# Designing an antibody against ribosomal protein uL22

The target is large ribosomal subunit protein uL22 from Fibrobacterota: MQAVAKVKNVRYGVRKLRRVVDLVRGKSVAEAFAMLSILHTQTKGAPLVENALKSAVANFKQKSAGAVAVEELVIKTITADGATIMKRIHPRSQGRAFRIEKPLSHITVVVANKE

The starting antibody Fv, numbered sequentially along each chain: VH: QVQLVQSGAEVKKPGSSVKVSCKASGGILKILIISWVRQAPGQGLEWMGWIEPIYDDTNYAQKFQGRVIITADESSNTAYMELNSLKSEDTAVYYCAKGRDSGFDDDDDEDPLDLDIWGQGTMVTVSS VL: DIVLTQTPLSLPVSLGDQASISCRSSQSLLHSGGYNSLHWYLQKPGQSPKLLIYKASNRYSGVPDRFSGSGSGTDFTLKISRVEAEDLGVYFCSQVSESGVITFGAGTKLELK

Predicted complex (target, then binder):
């Protein structure tokens, strides 16, 4: 059994987000939550990934009617993808305008029971 | 709240090697970028290289290419810098330092390499 | 490698003075992302360097507002509006190239006259 959560239009850079995603990929859900808790002091990406994982676990609990303990869950798939580019004109103190492009990100998390 | 704690001072002979450790506490080393910077007595700062452990990616300053090896060990949460074929001019304090954690407003997809947390330094003396 | 030239190398001051330190780069430090990759550090005697200013003008967490950075391209300035005893030490500018190569200026020693 598996469950999915998608979090769209995250206002955080995709490469920075992927570093957190890559760290937790393939971990048990319990281990991933422990790592993400430590990471709150290191990266703003940690709470974003944690929230996506919580959503996937909640979806799994609903599907399984709570029959499977969280300790039995693993992260099967987790990805961060680029989304809509936010474009802004950012005036400098010297009167110049710079175009600043900040792509939005999507997080997809799939959790499943251990085989 | 990450702290970087380095191994103790060393005295080495010319031609030997030194391996300095840098242990992260209060954080996970694997997602940091760790730079090594040295300072000869009474002199300025000299960048030696960095490692991005999650991708096992390194970048070495041209001056140290072929003599420096920077590694990381996930299980011990520790980075290492090994400098080979030591000379008297390698006498210096060796620092590890981490790249600053960046927010959405930093305007790029890459972690910055400006160095916000530094280890205490490790004195390496090369003398005969 | 990108060369950073700091002036002056020694800056004698009295407490309460305004101080100004220059850093000039051999190449433009304006990256394709629209920021200047020029950073400032303070090293107090017997201590590790500490980050003060990143990306030319952003104060790092905990840095007092008497510190300000300015400049763009090749010319950058660090200013201290009112020097305090805790500000004494050696100031380094640093750059990070687009390929991730880091260089430092030679340093400016801020000392009591």

All structures and binding outcomes described here come from a structure prediction model, and none has been measured.

## CDR-H1 and CDR-H3

What happens when heavy G26S and F104E are made together?

Prediction: The modelled interface deteriorates sharply. Originally, heavy Gly26 grazes target Ile38 and Thr41, while heavy Phe104 rests against target Arg11 and Tyr12. The mutant cannot be placed reliably, so we cannot separate the cost of losing the ring from that of replacing the glycine.

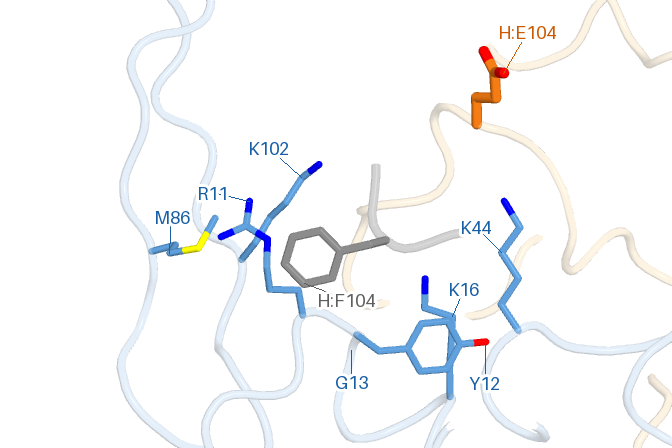
Heavy F104E is overlaid on the earlier pose near target Arg11 and Tyr12, with the old side chain gray, the new one orange and target residues blue. Here and below, any dashes link polar atoms that lie close in one sampled model; a bond that most other predictions lack is treated as absent in the text.

How does heavy G27K fare alongside heavy D101E?

Prediction: The pair is strongly disfavored by the calculation. Heavy Gly27 only brushes target Ile38 and Gln42, whereas lysine reaches target Met35. Heavy Asp101 lies against target Gln42 and Thr43, and the longer glutamate hydrogen-bonds to target Tyr12 and Thr43. However, the antibody shifts, separating heavy Ile54 from target Leu23 and breaking the bond from heavy Tyr55 to target Asp22. These losses may outweigh the local gains.

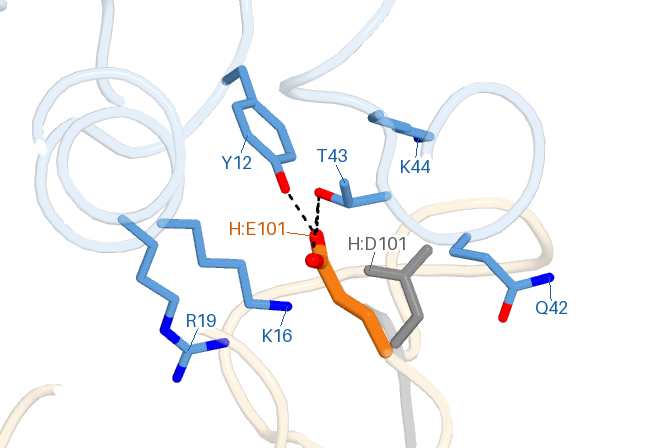
Heavy D101E is shown with target Tyr12, Lys16, Gln42 and Thr43.

What does one added methyl group, heavy G26A, do?

Prediction: It is expected to reduce affinity greatly. Glycine's faint contact with target Ile38 and Thr41 cannot explain this, and the mutant has no dependable pose. Since both the alanine and serine mutants fare badly, this position may need glycine's small size or backbone freedom.

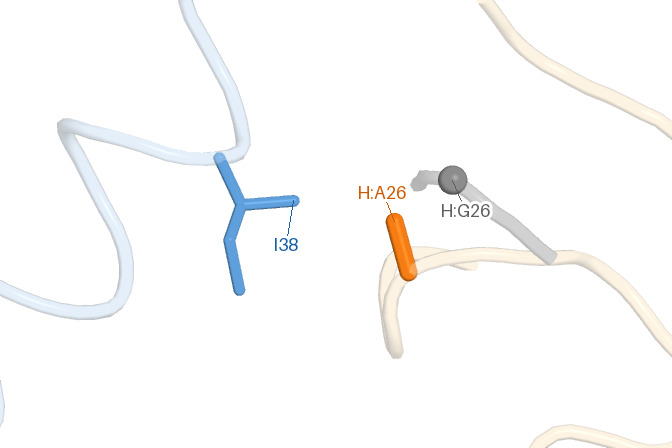
Heavy G26A is overlaid on the earlier pose beside target Ile38.

## CDR-H2 and the other heavy loops

What follows from combining heavy I54V and D107G?

Prediction: This mutant is predicted to bind more weakly. Heavy Ile54 touches target Arg19, Asp22 and Leu23, but the shorter valine keeps only Arg19. Heavy Gly107 replaces aspartate's contact with target Lys102 by a backbone hydrogen bond. Reduced packing at heavy position 54 is a plausible cause, though neither mutation is tested alone.

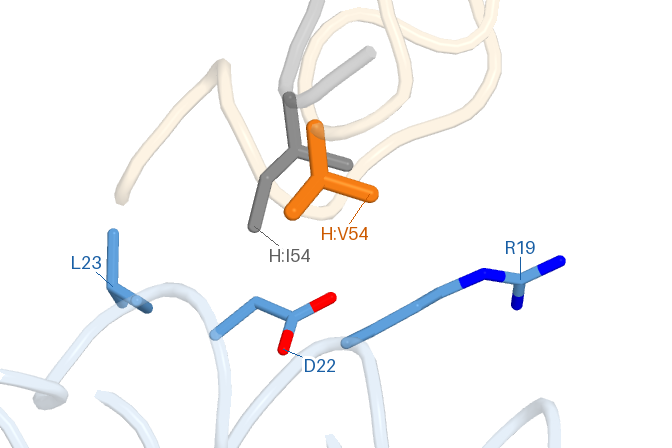
Heavy I54V appears with target Arg19, Asp22 and Leu23.

How about heavy L32M with heavy D109F?

Prediction: The modelled interface improves, and this mutant becomes the current lead. Heavy Met32 settles against target Gln42, which leucine hardly reaches. Heavy Asp109 only skims target Lys16, while phenylalanine meets target Pro103, a suitably nonpolar partner for a ring. Heavy Asp101 also trades contact with target Gln42 for a hydrogen bond to target Tyr12. Either mutation could supply the benefit.

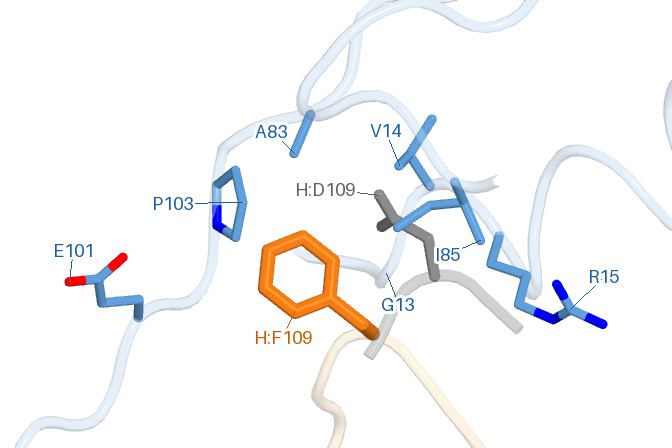
Heavy D109F is shown near target Gly13, Val14, Arg15 and Pro103.

With those two retained, what does heavy Y55L do?

Prediction: Much weaker binding is predicted. Heavy Tyr55 lies along target Arg19 and hydrogen-bonds to its backbone and to target Asp22. With leucine, no reliable pose emerges. Leucine has neither a ring nor a hydroxyl, which suggests that hydrophobic bulk alone is insufficient here.

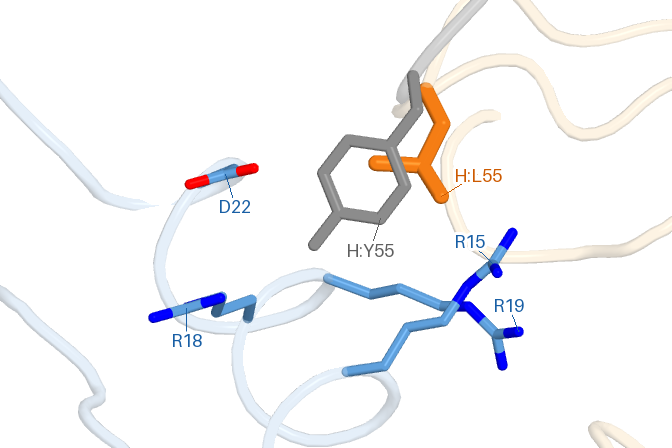
Heavy Y55L appears beside target Arg15, Arg18, Arg19 and Asp22.

What if heavy I31D accompanies heavy D101N?

Prediction: The calculation strongly disfavors the pair. Heavy Ile31 nestles against target Arg19, Leu23 and Leu39, and heavy Asp101 hydrogen-bonds to target Tyr12, Thr43 and the Lys44 backbone. The mutant's placement is uncertain. Burying a carboxylate beside leucines is probably costly, but neutralizing heavy Asp101 may also contribute.

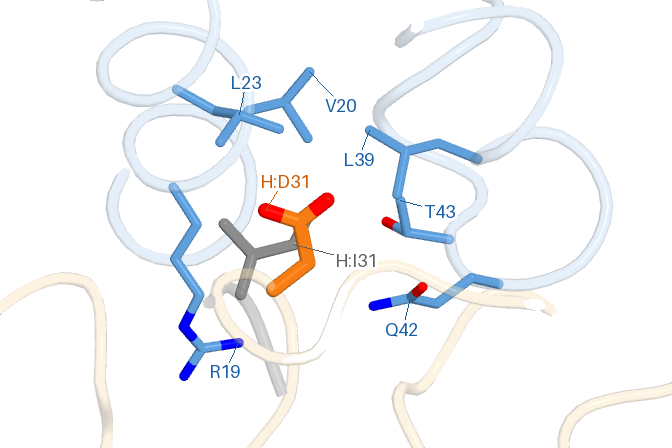
Heavy I31D is overlaid on the earlier pose among target Arg19, Val20, Leu23 and Leu39.

How does the interface respond to heavy S102E?

Prediction: The modelled interface deteriorates. Heavy Ser102 hydrogen-bonds to target Lys16, while glutamate forms salt bridges with target Lys16 and Lys44 and hydrogen bonds with target Tyr12 and Thr43. Yet the pose moves, pulling heavy Ile31 off target Arg19 and Leu23, and heavy Met32 off target Gln42. The new polar contacts seem to come at the expense of CDR-H1 packing.

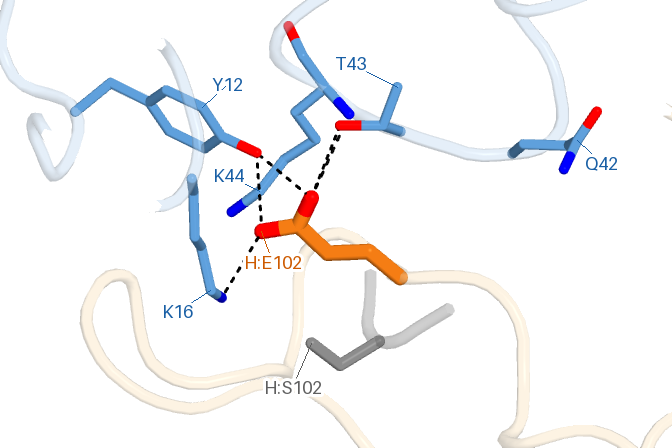
Heavy S102E is shown with target Tyr12, Lys16 and Lys44, with the old binder overlaid on the new pose.

What comes of swapping isomers with heavy I28L?

Prediction: The swap is expected to reduce affinity. Heavy Ile28 covers target Leu23, Met35, Ile38 and Leu39. Leucine keeps the backbone hydrogen bond to target Gln42 but loses Met35 and Ile38, and heavy Lys30 and Ile31 both leave target Leu23. This hydrophobic patch appears sensitive to where a side chain branches.

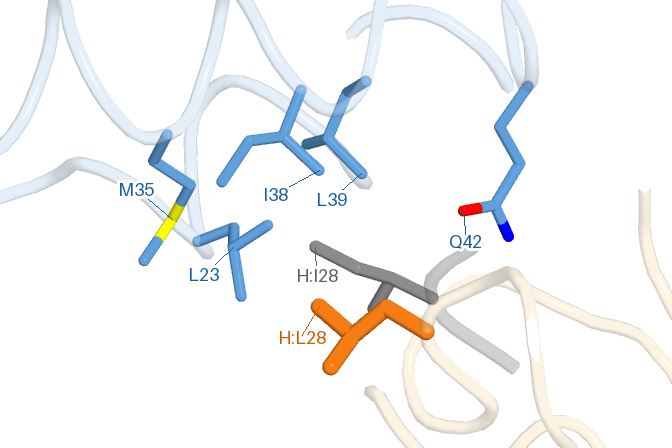
Heavy I28L appears among target Leu23, Met35, Ile38 and Leu39.

## The light chain and CDR-H3

What does light L30Q do in CDR-L1?

Prediction: Expected affinity is essentially unchanged. Neither the current lead's leucine nor the glutamine holds a steady target contact. The pose shifts, and heavy Phe104 exchanges target Arg11 for Lys44, but the mutation is not kept.

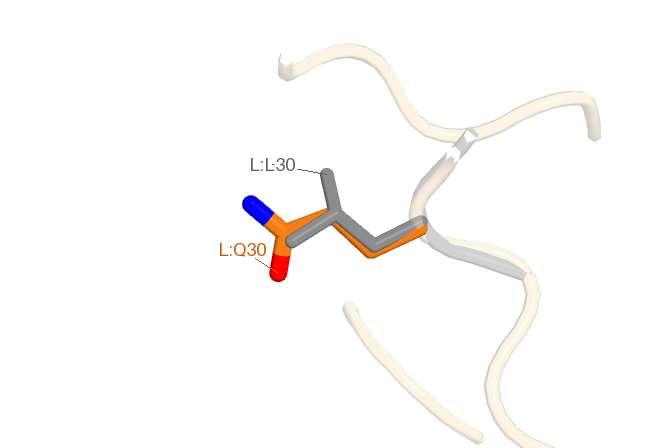
Light L30Q is shown with the old binder overlaid on the new pose and no target residue close enough to draw.

And heavy S102L together with light G100E?

Prediction: The pair is predicted to bind more tightly, and both mutations join the current lead. Heavy Leu102 gives up serine's bonds to target Lys16 and, in a shifted pose, lies along target Thr41 through Lys44. Light Glu100 forms a salt bridge with target Arg15, where glycine has no lasting contact. Heavy Ile31 also gains target Val20. Leucine may suit CDR-H1 packing better than glutamate does at heavy position 102, but its effect cannot be separated from that of the light mutation.

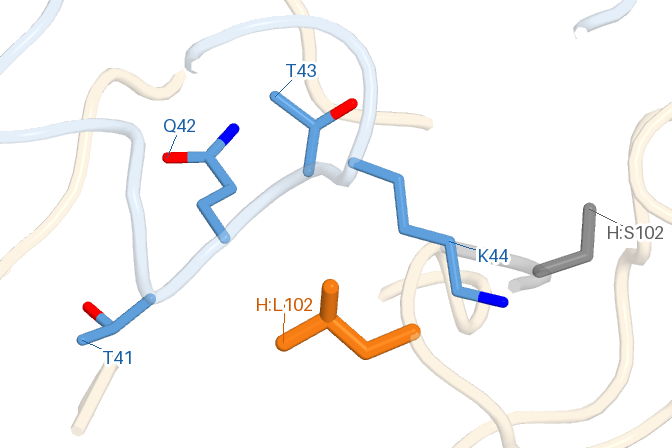
Heavy S102L is shown along target Thr41 through Lys44, with the old binder overlaid on the new pose.

What is the effect of heavy L113G?

Prediction: The modelled interface deteriorates greatly. Neither residue touches the target steadily, yet the antibody moves. Despite some new contacts, heavy Val2 and Met32 lose target Gln42, and heavy Ile31 loses target Val20. The leucine may support the loops from within the antibody.

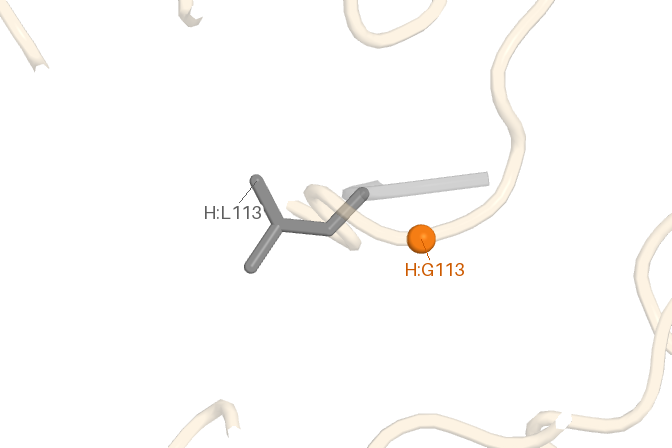
Heavy L113G is shown with the old binder overlaid on the new pose and no target residue within drawing range.

Where does heavy G99D take the design?

Prediction: It is expected to enhance affinity and is carried forward. Glycine has no steady target partner, but heavy Asp99 forms a salt bridge with target Arg19. Heavy Asp101 gains another with target Lys16, while heavy Asp111 loses its bridge to target Arg15. An added acid plausibly suits this positively charged helix.

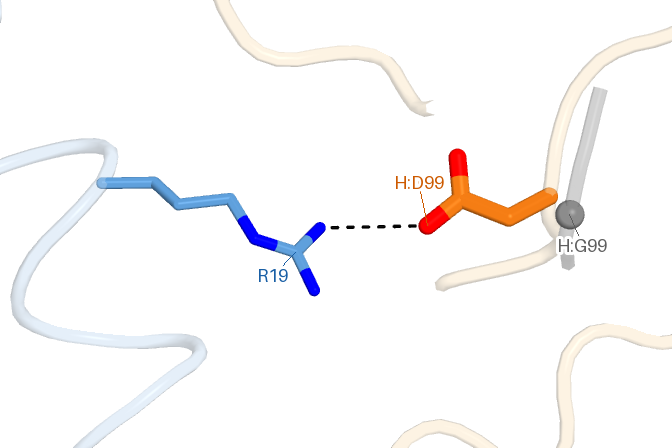
Heavy G99D appears beside target Arg19.

## CDR-H3 and the edge of CDR-H1

What happens when heavy D107Y introduces a ring?

Prediction: Modelled binding stays about the same, so the aspartate remains. In the current lead it has no persistent target contact. Tyrosine leans on target Lys102, but heavy Phe109 loses target Arg11, and the two effects may cancel.

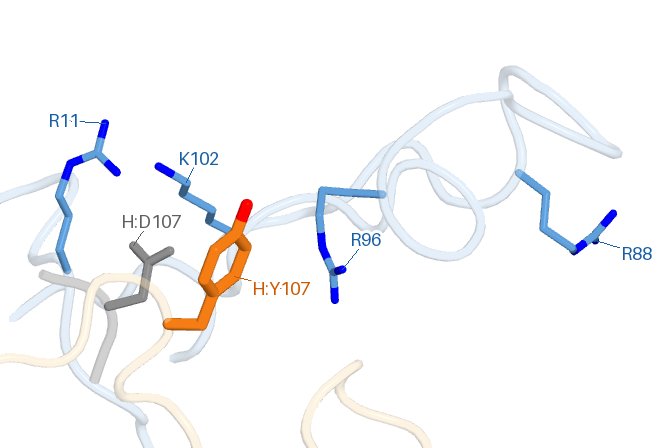
Heavy D107Y is shown with target Arg11, Arg88, Arg96 and Lys102.

How does heavy K30M compare with the current lead?

Prediction: It is disfavored by the calculation. Heavy Lys30 rests against target Leu23, whereas methionine scarcely reaches it, and heavy Ile31 loses target Val20. Lysine's hydrocarbon stem may already provide the packing needed here, with its charged tip free to face water.

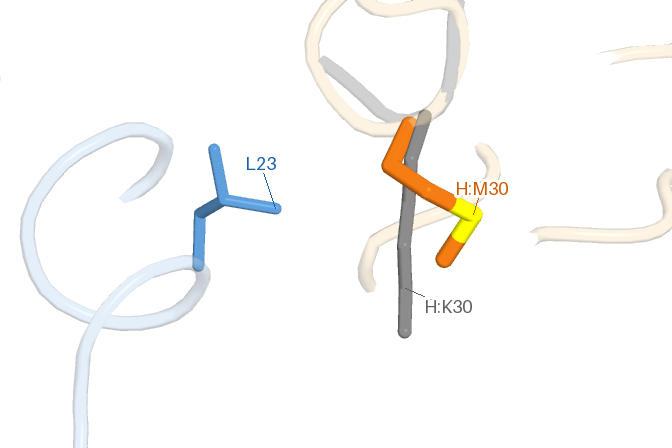
Heavy K30M appears next to target Leu23.

What should we expect from heavy P112T?

Prediction: The calculation favors it, making this mutant the current lead. Neither proline nor threonine contacts the target steadily. Heavy Asp101 regains its bond to the target Lys44 backbone, and heavy Asp111 its bridge to target Arg15. Meanwhile, heavy Ile33 and Asp99 lose their interactions with target Arg19, and light Glu100 loses its bridge to target Arg15. These exchanges do not clearly explain the gain, though removing proline's constraint may let the loop settle differently.

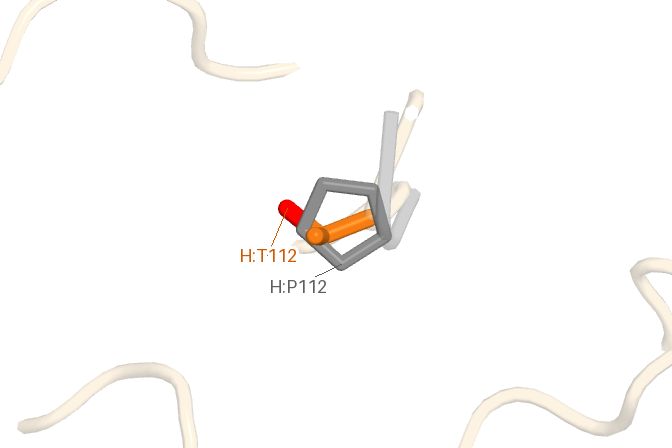
Heavy P112T is shown with no target residue near enough to draw.

What results from heavy G103Q with heavy F109D?

Prediction: This mutant is predicted to bind far more weakly. Heavy Gly103 makes a backbone hydrogen bond to target Lys44, while glutamine only brushes that stretch. Heavy Phe109 by now contacts target Arg11, Tyr12, Gly13, Lys102 and Leu104, whereas aspartate meets just target Pro103. Both losses could matter, and neither is isolated.

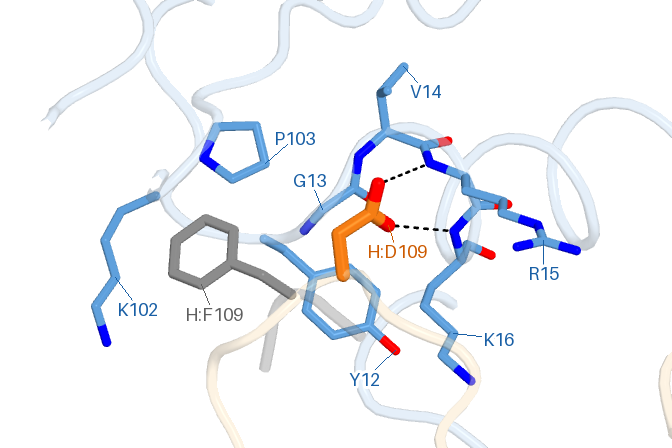
Heavy F109D appears near target Tyr12, Gly13, Lys102 and Pro103.

## The whole interface

The best design carries heavy L32M, G99D, S102L, D109F and P112T, plus light G100E. Its interface is confidently modelled, and it is predicted to bind far more tightly than the starting antibody.

Its sequence is: VH: QVQLVQSGAEVKKPGSSVKVSCKASGGILKIMIISWVRQAPGQGLEWMGWIEPIYDDTNYAQKFQGRVIITADESSNTAYMELNSLKSEDTAVYYCAKDRDLGFDDDDFEDTLDLDIWGQGTMVTVSS VL: DIVLTQTPLSLPVSLGDQASISCRSSQSLLHSGGYNSLHWYLQKPGQSPKLLIYKASNRYSGVPDRFSGSGSGTDFTLKISRVEAEDLGVYFCSQVSESEVITFGAGTKLELK

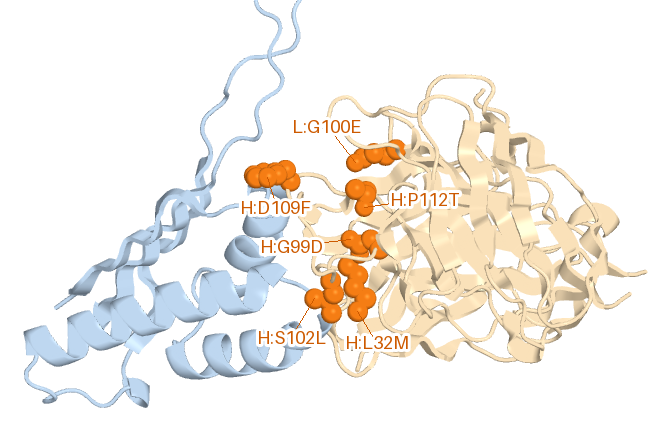
The final complex shows the target in pale blue and the binder in pale orange, with side chains that differ from the start as orange spheres.

What, then, does uL22 want from a binder? The predictions favor well-fitted hydrophobic side chains around target Leu23, Met35 and Leu39, supplied by heavy Ile28, Ile31 and Ile54, with heavy Lys30 alongside. They favor a ring with a hydroxyl at heavy position 55, facing target Arg19 and Asp22. Acids at heavy positions 52, 101 and 111 complement target Arg15, Lys16 and Arg19.

The favored designs also place heavy Met32 and Leu102 against target Gln42 and its neighbors, and aromatic heavy Phe109 between the target loops bearing Tyr12 and Lys102, although each arrives with a second mutation. Residues with little direct contact matter too: the calculation prefers heavy Gly26, Thr112 and Leu113.

The predictions argue against adding a side chain at heavy position 26, removing the one at 113, or reshaping or charging the hydrophobic contacts of CDR-H1. Even new salt bridges are disfavored when they come with the loss of that loop's packing.